# Fitting a helical minibinder to an mRNA interferase

The target is an mRNA interferase from Bacillota, possibly a single domain of it: MFPKRGELWWANLGQGSGSEQQGTRPVLIIQNNVGNRFSTTTIVAAITDADKKPIPTHVQLGNDNGLPNSSTVMLEQIRTIDKERLESKIGDLSQTDMRLISKAIRISVGLVDDW

The starting binder has 94 residues: HKFTDEETQQRKKETEEIINALEKRPNPKLIRKTIKLVKVIIKKIENPAFTLIAKLSLEDLEALLAKAEAQGASDDGNKEAEKKFDKLEKKVNQ

Predicted complex (target, then binder):
Amino acid sequence: MFPKRGELWWANLGQGSGSEQQGTRPVLIIQNNVGNRFSTTTIVAAITDADKKPIPTHVQLGNDNGLPNSSTVMLEQIRTIDKERLESKIGDLSQTDMRLISKAIRISVGLVDDW
Amino acid sequence: HKFTDEETQQRKKETEEIINALEKRPNPKLIRKTIKLVKVIIKKIENPAFTLIAKLSLEDLEALLAKAEAQGASDDGNKEAEKKFDKLEKKVNQ
Repeated sequence: MFPKRGELWWANLGQGSGSEQQGTRPVLIIQNNVGNRFSTTTIVAAITDADKKPIPTHVQLGNDNGLPNSSTVMLEQIRTIDKERLESKIGDLSQTDMRLISKAIRISVGLVDDW
Repeated sequence: HKFTDEETQQRKKETEEIINALEKRPNPKLIRKTIKLVKVIIKKIENPAFTLIAKLSLEDLEALLAKAEAQGASDDGNKEAEKKFDKLEKKVNQ
């Protein structure tokens, strides 16, 4: 069994630099499923429930995904983590939200150079 | 009236919901209407940093239209997309 792209998970991100990076935080799996199956690592995007001024790389999530609070995925804050840091699955994003996620990823990593 | 950043976020999600419905059951007439509506949305976006995602949606719609026409898709049906389109059109035309 392996984490799949579009799944929300509780992940233990360990101790961060500075304060307040302890404990388990929600993340969105964004890596392709070949990588998710065969690599020891995956690629995730950070999630926040804080009110933030929207930017083009943010995606406000809908409600029926298992998160306890209204939440935003931040595609400018992506990182690679060891799959062992994933603790438990929260839920799945809708197809509509994943379309927005995919567009935000393309913007964030510079794959859209015509405008 | 221009859309604020928060209104633009809502229009973005509403647009993707229509595209998702149209991918399930393409309706070339409705795809063309949606393309026209998204072009209006782009002109109403106050903050130009947000136009990029709308342009990506426009590209998706244009590709979907070309595919639907090549496959001979009908202009009938897709009540889900029609309802979503009508709701969005009212917001854009306010």

The site centres on a target helix that includes Gln95 through Ile107, flanked by the Pro54–Pro56 loop, a strand carrying Gln60, and the C-terminal tail. The binder meets it with helix 1, whose contacts are mostly polar, and helix 3, whose contacts are mostly nonpolar. All structures and binding effects described here are computed, and none is measured. Each step edits the incumbent, the best design so far.

## The nonpolar patch and the middle of helix 1

Step 1 is Leu52→Phe, on binder helix 3, where leucine rests against the target's Ile107 and Val112. The edit is predicted to weaken binding, and the starting design stays. The variant cannot be placed reliably on the target. The ring may be awkward to accommodate in this background, but there are no contacts to check that against.

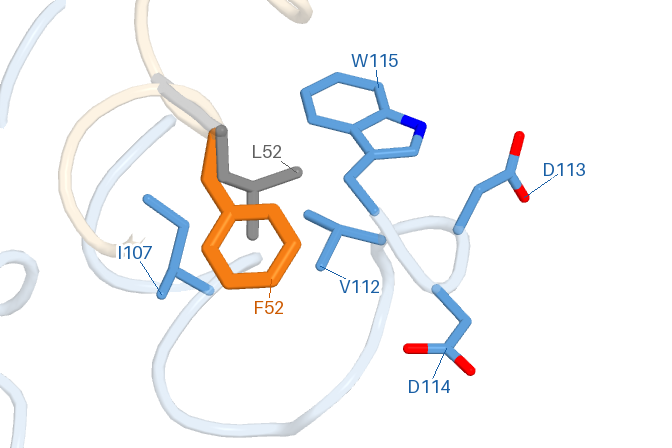
Leu52→Phe beside target Ile107, Val112 and Trp115, with the old side chain gray, the new one orange and target residues blue. Each close-up shows one of several predicted models, with close polar atoms joined by dashes; only those that persist from model to model count as bonds in the text.

Step 2 pairs Glu16→Gln with Asn47→Glu. On helix 1, Glu16 forms salt bridges with target Arg99 and Lys103 and touches Leu100; the binder's loop residue Asn47 has no lasting contact. Predicted binding rises, and both edits enter the incumbent. Gln16 lies against target Thr96 and Arg99 and hydrogen-bonds to Lys103, while Glu47 finds no steady partner. Binder Asn20 trades its hydrogen bond to target Gln95 for bonds to Thr96 and Arg99, and binder Lys13 gains one to the backbone of target Gln60. This rearranged network may explain the gain, though the step does not separate the edits.

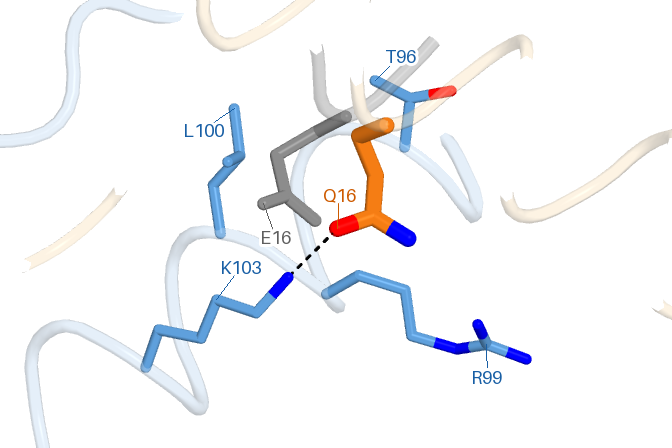
Glu16→Gln among target Thr96, Arg99, Leu100 and Lys103.

Step 3, Glu17→Ile, changes a helix 1 residue that leans on target Thr96. The modelled association is about the same, so Glu17 stays. Isoleucine touches the same threonine, suggesting that this contact needs no charge. Binder Lys13 loses its bond to target Gln60 without evident net cost.

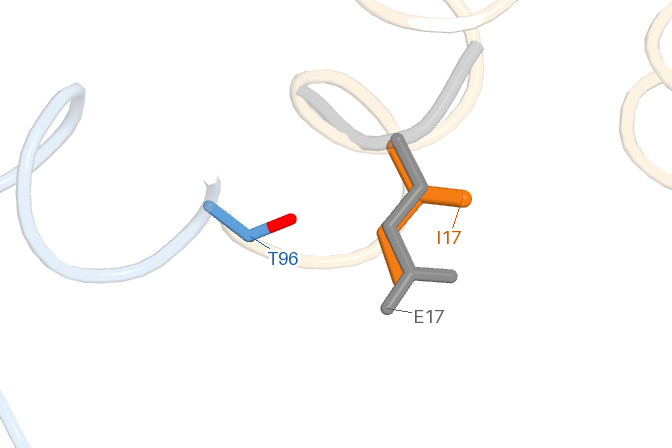
Glu17→Ile next to target Thr96.

## Helix 3 and the target's tail

Step 4 repeats Leu52→Phe, with the leucine now lying against target Ile107 and Trp115. Binding is predicted to be essentially unchanged, and leucine is retained. Phenylalanine keeps both partners. Tolerance for the ring seems to depend on the surrounding interface, but in neither background does it offer an advantage.

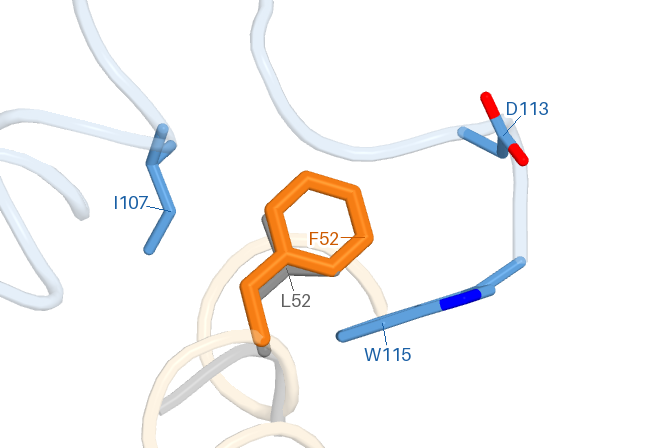
Leu52→Phe with target Ile107, Asp113 and Trp115.

Step 5 makes Lys55→Ile at a helix 3 position with no persistent target contact. Predicted binding drops sharply, and the edit is discarded. No dependable bound arrangement emerges, and the contacts do not explain the loss.

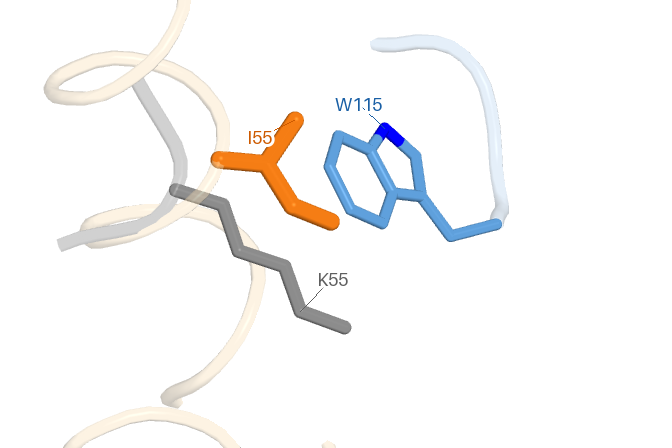
Lys55→Ile and target Trp115.

Step 6 combines Ala49→Thr and Leu52→Met on helix 3. The alanine grazes target Pro56, and the leucine sits against Ile107 and Trp115. Relative to the incumbent, the pair greatly weakens the computed association and is dropped. How the variant would sit is uncertain. A β-branched threonine could strain the helix, or flexible methionine could fill the patch less well, but neither can be singled out.

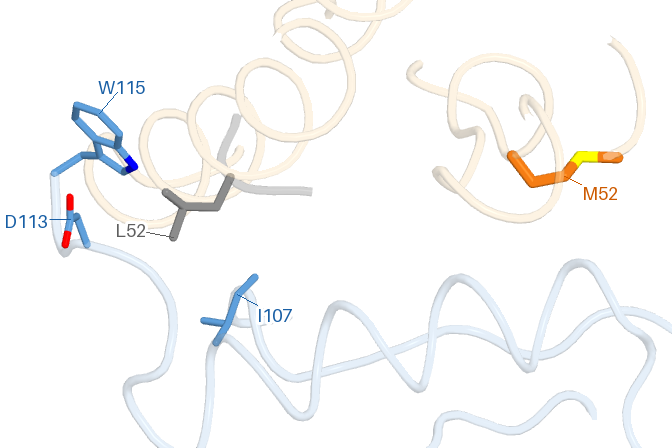
Leu52→Met, laid onto the earlier design's pose, with target Ile107, Asp113 and Trp115.

Step 7 brings Lys12→Tyr, Leu52→His and Asp60→Asn. On helix 1, Lys12 brushes target Leu100; on helix 3, Leu52 meets target Ile107 and Trp115, and Asp60 pairs with target Lys103. The combination is predicted to weaken binding severely, so the incumbent stands. There is no trustworthy complex to inspect. Putting a polar ring in a nonpolar patch and neutralising a salt-bridge partner are both plausible costs.

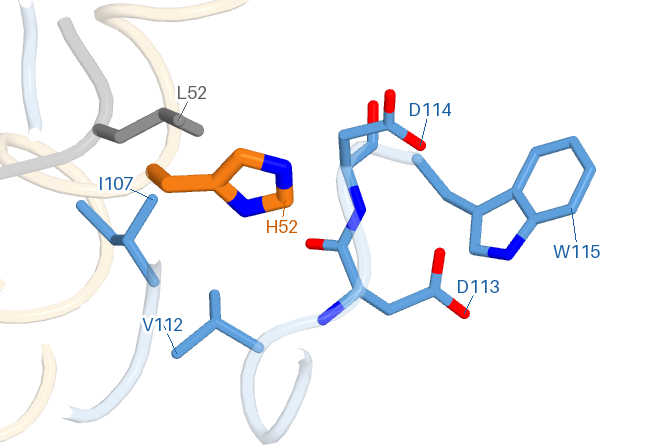
Leu52→His beside target Ile107 and the tail from Val112 to Trp115.

## Helix 1 along the target's strand and helix

Step 8 is Lys13→Arg. The lysine hydrogen-bonds to the backbone of target Gln60, forms a salt bridge with Asp97 and touches Leu100. Expected binding rises, and Arg13 is carried forward. Arginine keeps both polar interactions and gives up the Leu100 contact. Its broad guanidinium group may span the backbone and the carboxylate with better geometry than a single amine can.

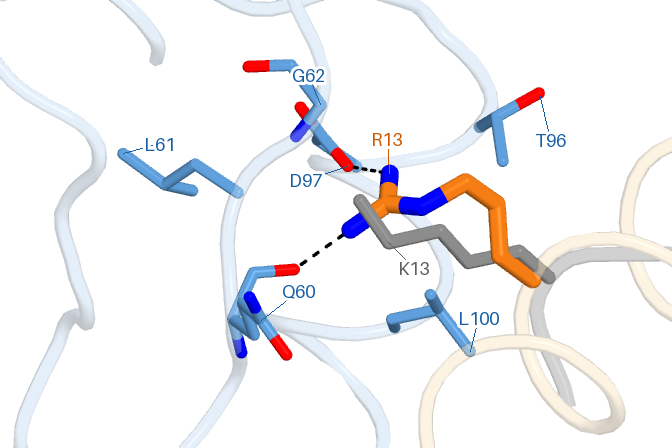
Lys13→Arg near target Gln60, Asp97 and Leu100.

Step 9 tries Gln16→His, where glutamine contacts target Thr96, Arg99 and Leu100 and hydrogen-bonds to Lys103. The modelled association becomes much weaker, and Gln16 remains. The variant has no well-defined placement. Perhaps the stiff imidazole cannot follow the path that a flexible side chain takes between the target's two basic residues.

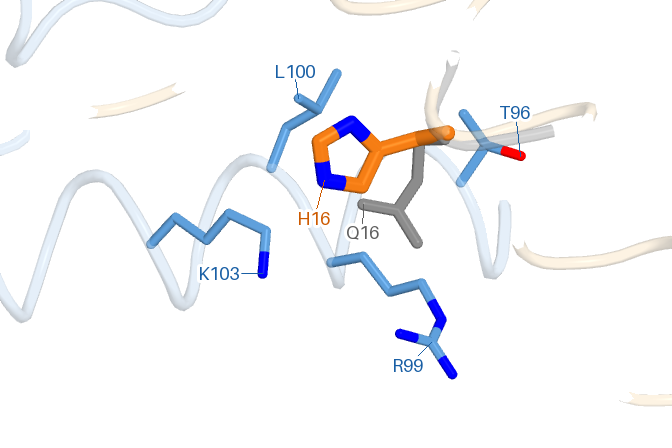
Gln16→His among target Thr96, Arg99, Leu100 and Lys103.

Step 10, Gln9→Ala, shortens a helix 1 side chain lying against target Gln60. This is predicted to strengthen binding, and Ala9 joins the incumbent. Alanine still reaches Gln60, so the amide appears dispensable. A better helix former with less flexibility to lose on binding could account for the gain.

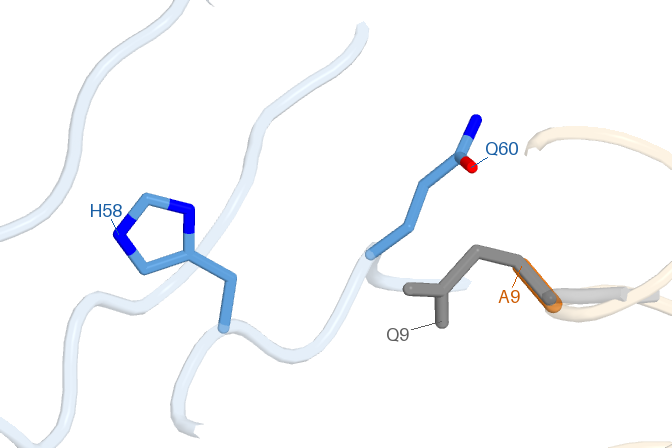
Gln9→Ala with target His58 and Gln60.

## The polar network and the proline loop

Step 11 combines Arg13→Ile, Phe50→Ala and Leu52→Ile. Arg13 links target Gln60 and Asp97, Phe50 on helix 3 covers target Pro54, Ile55 and Pro56, and Leu52 meets target Ile107 and Trp115. Predicted binding falls steeply, and none of the edits is kept. Ile13 only skims the surface, Ala50 loses hold of the loop, and Ile52 retains its partners while adding target Pro56. Binder Ile53 and Leu56 also come away from target Lys103 and Arg106, respectively. Losing both the polar link and the aromatic cover is the likely cause, in unknown proportions.

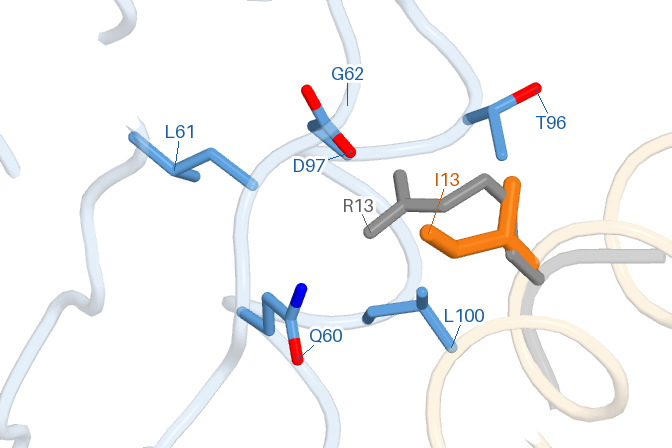
Arg13→Ile near target Gln60, Gly62, Asp97 and Leu100.

Step 12 is the reversion Gln16→Glu, replacing the amide that bonds to target Lys103 and lies along Thr96, Arg99 and Leu100. The computed association is far weaker than the incumbent's, so glutamine stays. Glutamate regains its salt bridges to target Arg99 and Lys103, but binder Asn20 abandons target Thr96 and Arg99 for Gln95, and binder Leu56 leaves target Ile107. The Asn20 shift reverses that of step 2, suggesting that Glu16 competes with Asn20 for the target's arginine.

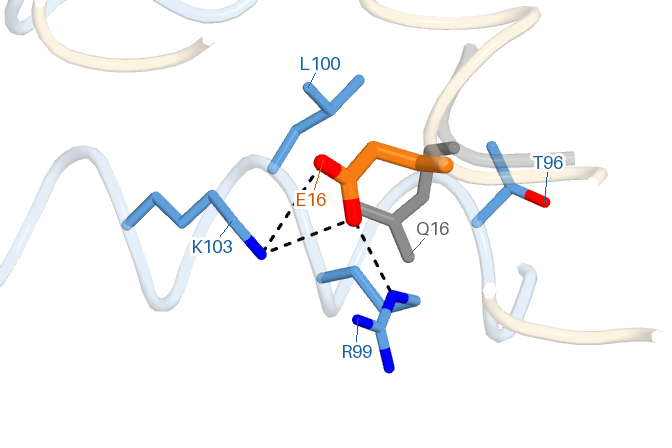
Gln16→Glu facing target Thr96, Arg99, Leu100 and Lys103.

Step 13 pairs Arg13→Lys with Ala49→Ser. The arginine holds target Gln60 and Asp97, while the alanine just reaches Pro56. Together the edits are predicted to weaken binding greatly, and both are set aside. Lys13 keeps the polar links and adds target Leu100, Ser49 settles against target Pro56, and binder Asp5 loses contact with target Pro54. Step 8 suggests that lysine bears some of the cost; a hydroxyl against proline may add to it.

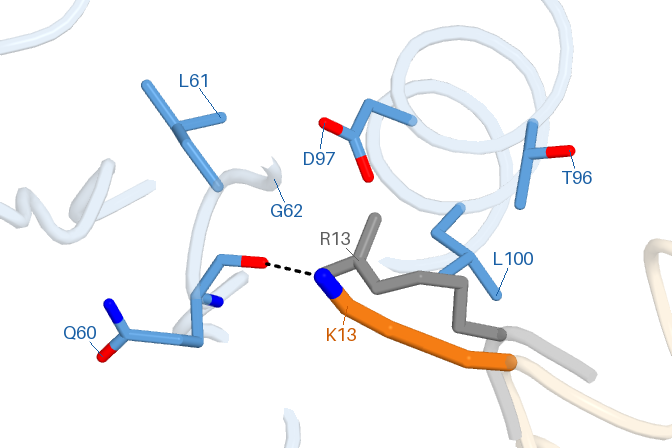
Arg13→Lys beside target Gln60, Asp97 and Leu100.

Step 14 makes Lys12→Ile, Gln16→Glu and Asn20→Val along helix 1. Lys12 grazes target Leu100, Gln16 bonds to target Lys103, and Asn20 touches target Gln95 while bonding to Thr96 and Arg99. Predicted binding rises, and all three edits are carried forward. Ile12 remains a glancing contact, Glu16 forms salt bridges with target Arg99 and Lys103, and Val20 rests on target Gln95. Binder Glu6, Arg13 and Ile19 pick up target Pro54, Leu100 and Arg99, respectively, while binder Leu52 loses target Trp115 and binder Leu56 loses target Ile107.

The glutamate that was costly alone in step 12 is thus acceptable in this company. One reading is that valine, having no side-chain hydrogen bonds to lose, leaves target Arg99 to Glu16. Ile12 may contribute as well.

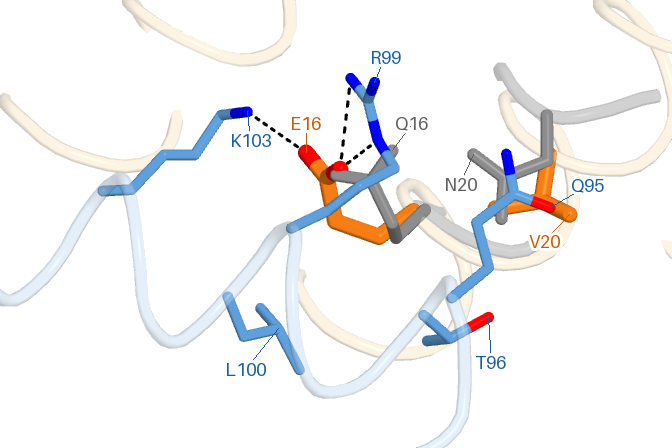
Gln16→Glu and Asn20→Val along target Gln95, Thr96, Arg99, Leu100 and Lys103.

## The packing face of helix 3

Step 15 is Leu56→Val, where leucine lies against target Lys103, Arg106 and Val112. The modelled association weakens greatly, and Leu56 stays. Valine keeps the two basic neighbours but loses Val112, while binder Leu52 and Lys55 gain contact with target Trp115. Shorter reach and poorer helix propensity probably outweigh those additions.

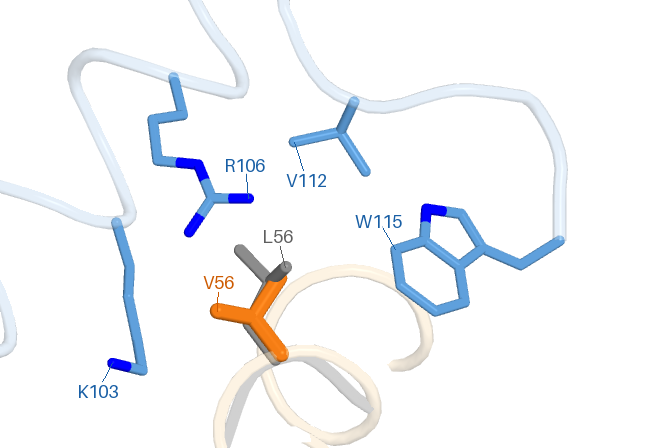
Leu56→Val with target Lys103, Arg106, Val112 and Trp115.

Step 16, Ala49→Gly, removes a methyl group that now sits against target Pro56. The edit is predicted to strengthen binding and is kept. Glycine only lightly touches target Pro56 and Ile107. It usually destabilises a helix, but here it may let helix 3 settle closer. That would fit the losses with threonine and serine at this position, although both came with other edits.

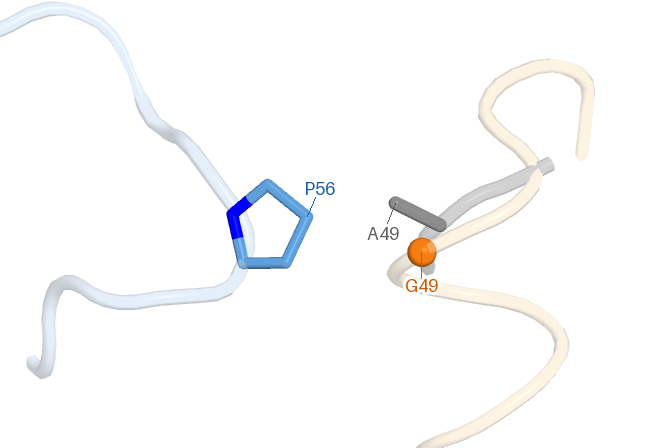
Ala49→Gly next to target Pro56.

## The whole interface

The best design carries Gln9→Ala, Lys12→Ile, Lys13→Arg, Asn20→Val, Asn47→Glu and Ala49→Gly, with position 16 back at glutamate. It is predicted to bind far better than the start, and its interface is modelled with confidence.

Its sequence is: HKFTDEETAQRIRETEEIIVALEKRPNPKLIRKTIKLVKVIIKKIEEPGFTLIAKLSLEDLEALLAKAEAQGASDDGNKEAEKKFDKLEKKVNQ

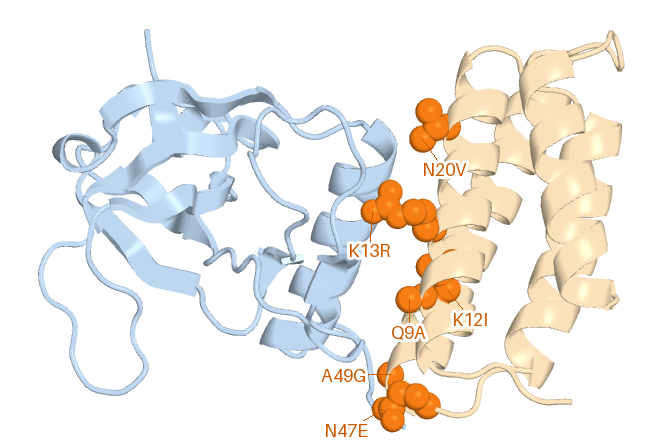
The final complex, with the target pale blue, the binder pale orange and side chains that differ from the start as orange spheres.

## What this target wants

On binder helix 1, the predictions favor arginine at 13, spanning target Asp97 and the Gln60 backbone, and a small alanine at 9. Positions 16 and 20 appear best chosen together: glutamine suits Asn20, whereas glutamate does well alongside Val20 and Ile12. In the best design, binder Glu16, Glu23 and Asp60 supply the acidic partners for the target's Arg99 and Lys103 patch.

On helix 3, the favored design has a nonpolar face. Phe50 covers the target's proline loop, Leu52 and Ile53 meet target Ile107, Leu56 reaches target Val112, and position 49 is as small as possible.

The predictions argue against histidine at 16, valine at 56, and isoleucine at 55, even though the lysine it replaced had no steady contact. They show no benefit from phenylalanine at 52. Stripping Arg13 and Phe50, or making 52 polar while neutralising Asp60, also looks unfavorable, though that evidence comes only from combined edits.